Tuning a minibinder against a DUF2147 protein

The target is a DUF2147 domain-containing protein from Sphingomonadaceae.

Target sequence: MGQAGTNGPGGRRWRVIATAGMALLAGNGAAAAQGNEAVYGVWSNAKGTLHVQTAACGEKLCGSVVWATDKAKTDSLKGGVTHLVGTQLLQEYRRTGTNSWAGRVFVPDMGRTFSSRIQRLPSGELKISGCLVGGLICKSQTWHRVP

Starting binder: QDPNWVTLRFPKNATKFGSAVLMMIRQIAAQLPDDDDDDEEEVTVNRRDQEKLYELAERLFGPGASSARLSLQQ

All structures here are computed, and every verdict on binding is a prediction drawn from a modeled interface, not a measurement.

What does T44S+V45F do in the binder's second strand? Result: it is predicted to be beneficial and becomes the running best. S44 keeps the backbone pairing with target C138 but gives up threonine's additional hydrogen bond, while F45, like the valine, only grazes target L136. Binder N46 also lets go of L136, so the contacts do not explain the gain.

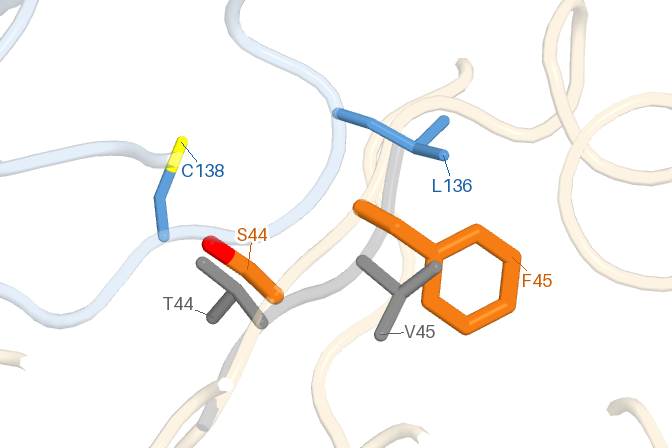
T44S+V45F near target L136 and C138, with old side chains gray, new ones orange and target residues blue. These views use one predicted model apiece and draw its polar contacts as dashes; only those that persist from model to model count as bonds in the text.

How does Q1R+P33G+D49V+L53D fare? Result: a large predicted loss, with no reliable bound structure. Binder P33, in a loop, had rested on target V107, M110 and F114, and L53, in the second helix, on target L136 and I137. Glycine removes a packing surface and aspartate brings charge to an oily patch. Either could hurt, but four mutations share the blame.

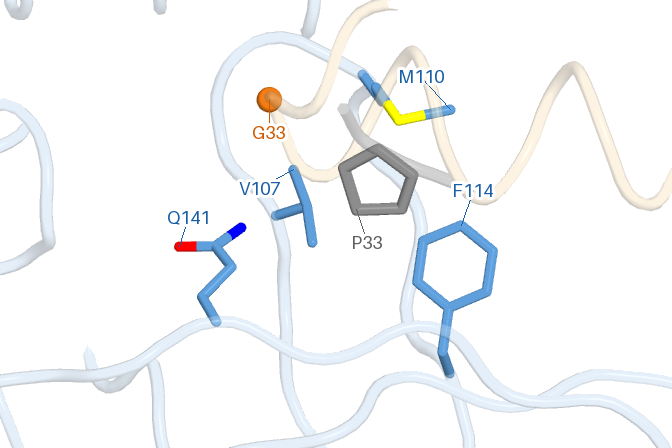
P33G, laid onto the earlier pose, with target V107, M110, F114 and Q141.

What about A29Q+F45Y? Result: the predicted effect is strongly negative, and the model cannot place the binder confidently. Binder A29, in the first helix, lay against target K139 and hydrogen-bonded to it through the backbone. Glutamine may be too large there, though the tyrosine's role is unresolved.

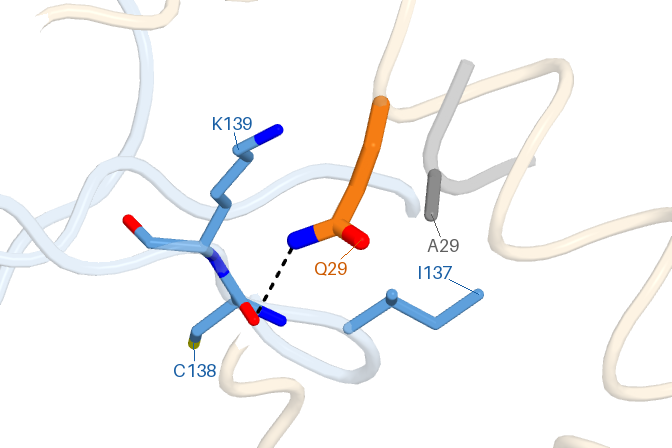
A29Q beside target I137, C138 and K139.

Suppose we make A29I+L32E+D35E+S44I? Result: it is expected to reduce affinity sharply, leaving no dependable complex. Binder L32, just past the first helix, had nestled among target F114, G130, C131, L132, C138 and K139, a largely nonpolar site that probably suits glutamate poorly. The candidate also enlarges A29, the strand-pairing S44, and D35, which touched target Q141.

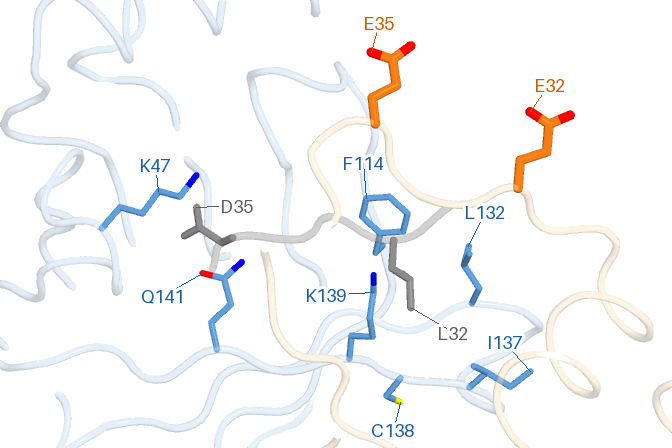
L32E+D35E, laid onto the earlier pose, near target K47, F114, L132, K139 and Q141.

Where does P33Y+L53R lead? Result: to a large predicted loss and an uncertain binding geometry. Both mutations alter binder residues that sat on hydrophobic target surface. Tyrosine gives up proline's compact rigidity, and arginine, like aspartate earlier, puts charge where leucine met target L136 and I137.

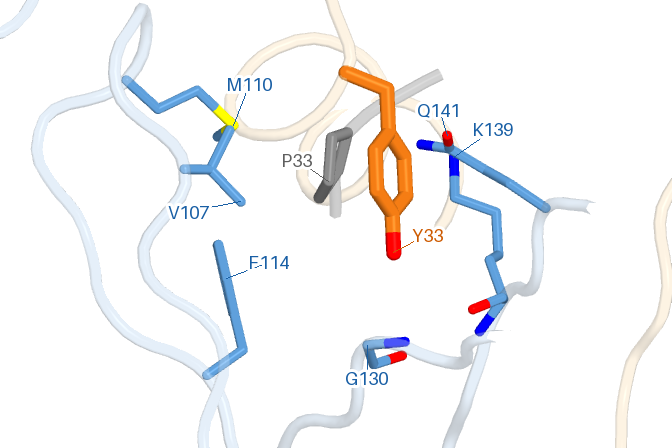
P33Y, laid onto the earlier pose, near target V107, M110 and F114.

What happens with I28F+Q31E+E41R+F45I? Result: it is predicted to be deleterious. On the binder's first helix, F28 still covers target L132, V133 and I137, and E31 gains a salt bridge to target R112. On the strand, I45 reaches target I137, but R41 loses glutamate's salt bridge to target K139. Binder residues 29 and 32 also lose their backbone bonds to that lysine, which may outweigh the new contacts.

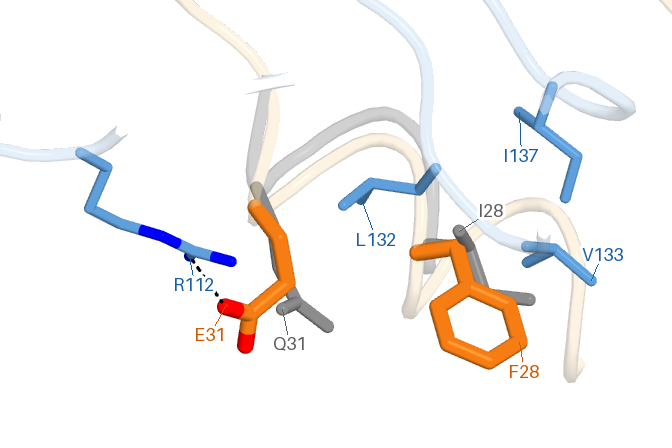
I28F+Q31E with target R112, L132, V133 and I137.

How does the loop respond to L32Y+D36S? Result: a predicted gain, and this candidate becomes the running best. Y32 trades target C131, L132 and C138 for V105 and V107, while holding F114, G130 and K139. S36 only skims the target. Binder P33 and D35 gain hydrogen bonds to target Q141 and N45, respectively. The aromatic ring plausibly seats the loop better, although serine may contribute.

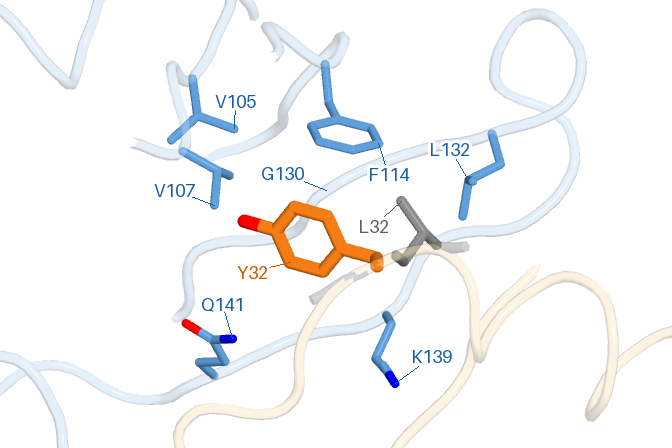
L32Y among target V105, V107, F114, G130 and K139.

Does S19N+F61Y matter? Result: it is predicted to be neutral, so the running best stands. Neither binder position, one in a loop and one in the second helix, makes lasting contact with the target before or after.

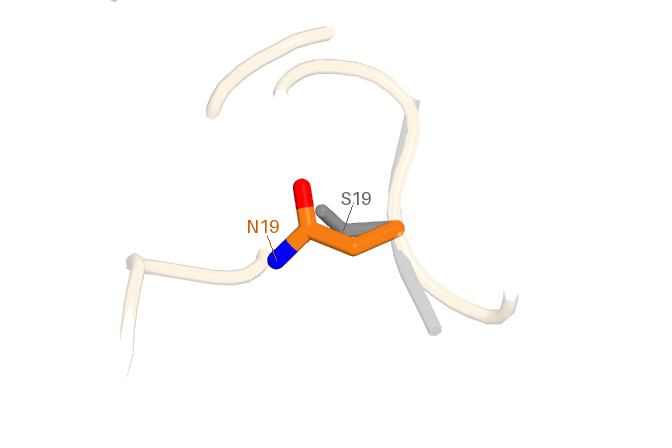
S19N, with no target residue close enough to draw.

What follows from Y32L+L60K? Result: the predicted effect is negative. Leucine returns to its old contacts, leaving target V105 and V107. Binder P33 loses its bond to target Q141, and binder E42 its backbone pairing with target S140. Position 60 stays off the interface, making position 32 the likelier cause, though lysine could affect the binder's own helix.

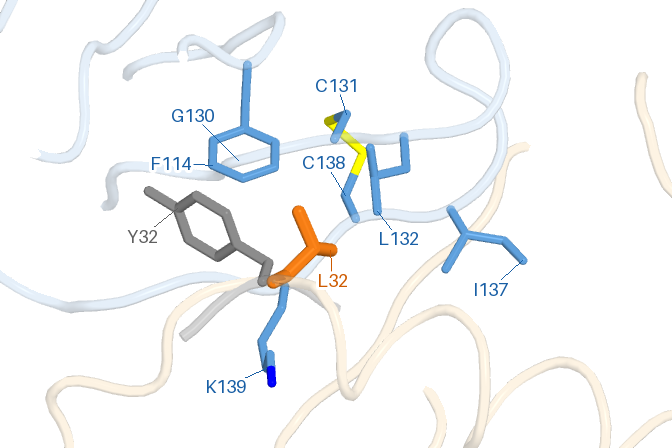
Y32L near target F114, G130, L132 and K139.

And Y32L+K52F? Result: a large predicted loss. In the binder's second helix, F52 leans on target L136 just as lysine did. Leucine again leaves target V105 and V107, and the bond from binder P33 to target Q141 disappears. The contacts do not clearly explain why this drop is steeper.

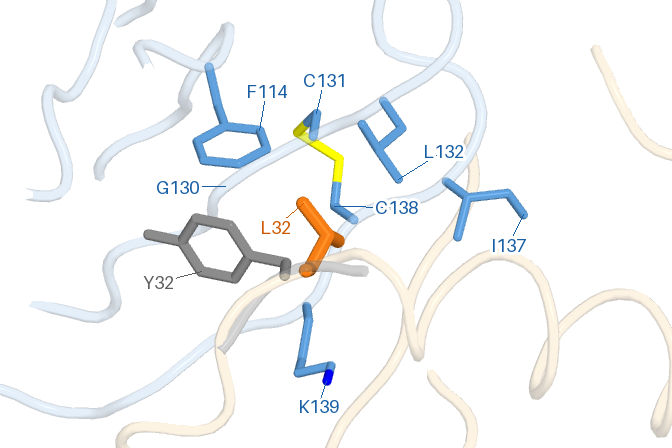
Y32L beside target F114, L132, C138 and K139.

What of Y32L+D49K? Result: it is expected to reduce affinity greatly. In the loop before the binder's second helix, K49 keeps contact with target L136 and adds a hydrogen bond to the backbone of target G134. However, binder I25 slips off target I137, and the P33 bond is lost again. An added hydrogen bond does not guarantee a better interface.

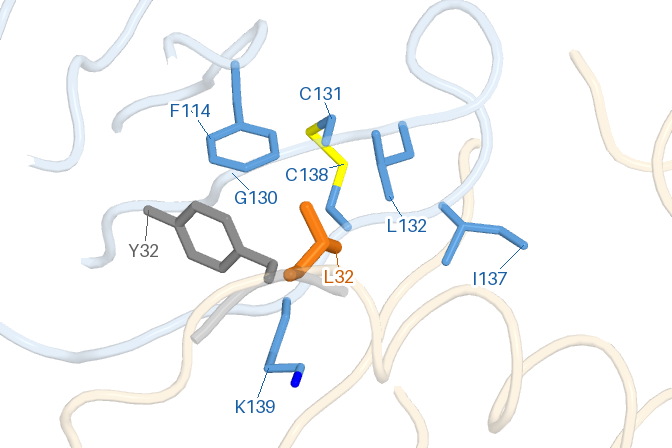
Y32L with target F114, G130, C131 and K139.

How does A30Y+D35A turn out? Result: it is predicted to be strongly deleterious, with no trustworthy docking. Binder A30 merely brushed target K139, but D35 hydrogen-bonded to target N45 and the backbone of target A46. Alanine cannot make those side-chain bonds, a plausible cost alongside the bulkier residue at 30.

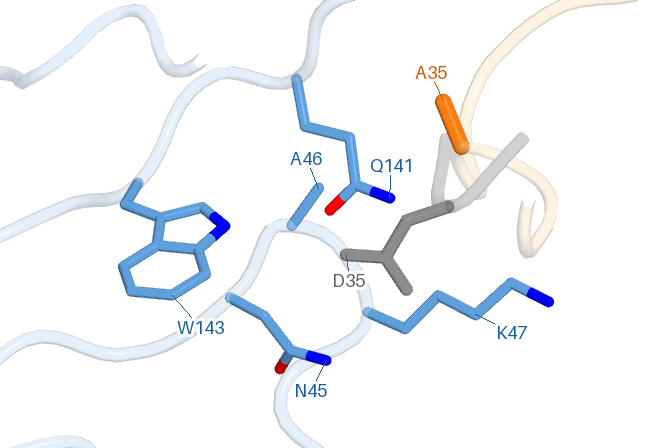
D35A near target N45, A46, K47 and Q141.

What if we try D35E+V43A? Result: another large predicted loss, again without a convincing complex. Binder V43, in the second strand, had only light contact with target I137, C138 and K139. Glutamate preserves the charge at 35, so its extra length may be the problem, though alanine could also weaken the strand.

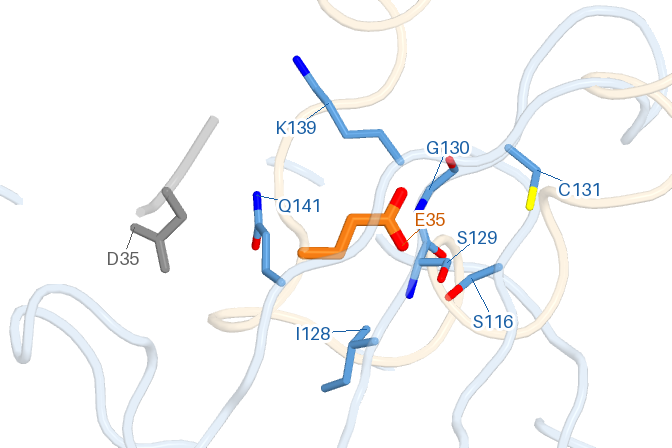
D35E, laid onto the earlier pose, with target residues including S129, G130, K139 and Q141.

What comes of Y32M+D35E? Result: the predicted effect is strongly negative. Methionine settles much as leucine did, missing target V105 and V107. E35 touches only target Q141, and the bonds to target N45 and A46 are gone. This fits a loop that needs both aromatic packing and aspartate's short reach.

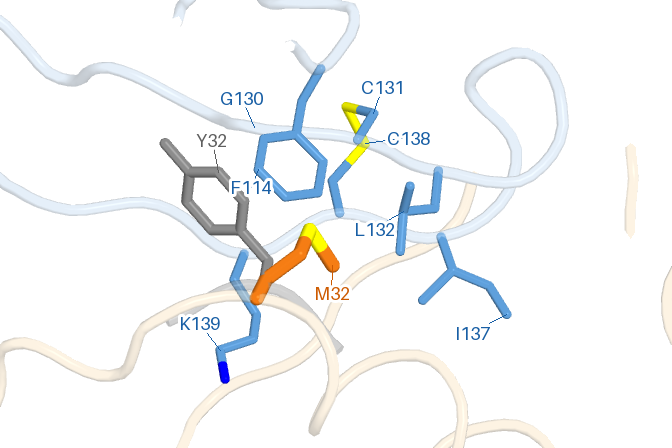
Y32M near target F114, L132, I137 and K139.

How about I28W+S44I? Result: affinity is expected to fall sharply, and the binder finds no well-defined position. Binder I28 had lain against target V133 and I137, where tryptophan may be too bulky. S44I, seen earlier in another large predicted loss, could instead disturb the pairing with target C138.

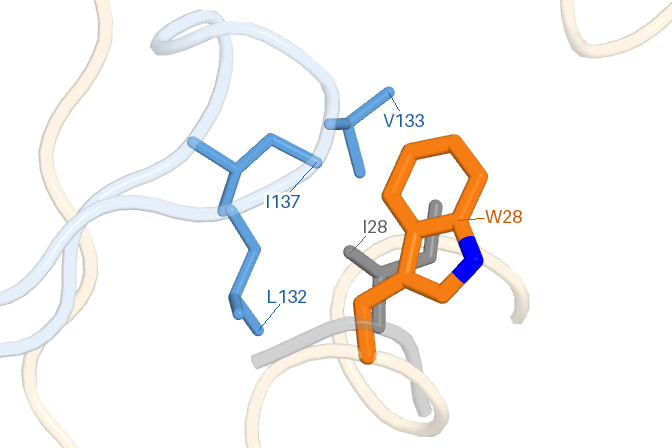
I28W beside target L132, V133 and I137.

What does I28V+A30D+E40V+E41I bring? Result: it is predicted to be beneficial and becomes the running best. The smaller V28 keeps target V133 and I137 and adds L132. I41 loses the salt bridge to target K139 but still lies against that lysine, whose long aliphatic stem can suit a nonpolar partner. D30 hardly meets the target and V40 has no lasting contact. No single mutation can be credited.

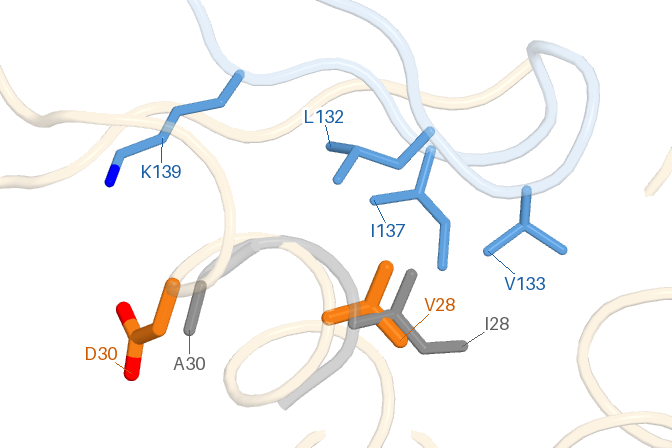
I28V+A30D with target L132, V133, I137 and K139.

That candidate is the best overall, with a large predicted gain over the start and a confidently modeled interface. It carries I28V+A30D+L32Y+D36S+E40V+E41I+T44S+V45F.

Final binder: QDPNWVTLRFPKNATKFGSAVLMMIRQVADQYPDDSDDDVIEVSFNRRDQEKLYELAERLFGPGASSARLSLQQ

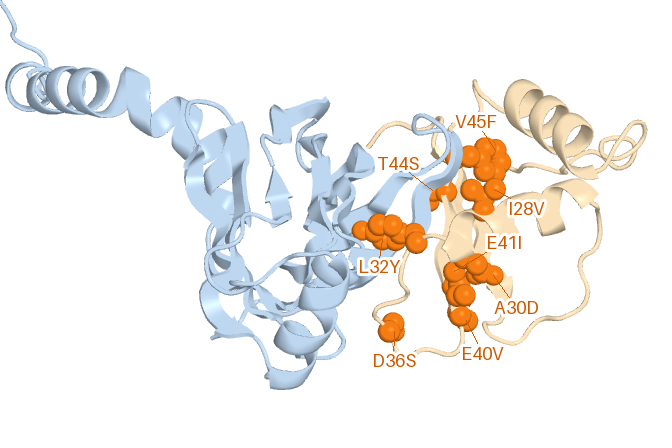
The final complex, with the target pale blue, the binder pale orange and side chains that differ from the start as orange spheres.

So what does this target want? Since mutations always came in groups, each preference is an inference. The predictions favor aliphatic binder side chains at 25, 28 and 53 over the hydrophobic patch of target L132, V133, L136 and I137, with a small alanine at 29 beside target K139. In the binder's loop, they favor tyrosine at 32 against target V107 and F114, proline at 33 against target V107 and M110, and aspartate at 35 bonding to target N45 and A46. Binder E42 and S44 pair backbones with target S140 and C138, and E42 adds a salt bridge to target K127. The salt bridge at binder position 41 appears dispensable.

The predictions argue against charge at binder position 53, aromatic bulk at 28, larger residues at 29 and isoleucine at 44. They also disfavor replacing Y32, P33 or D35, even when the substitute keeps the same hydrophobic character or charge.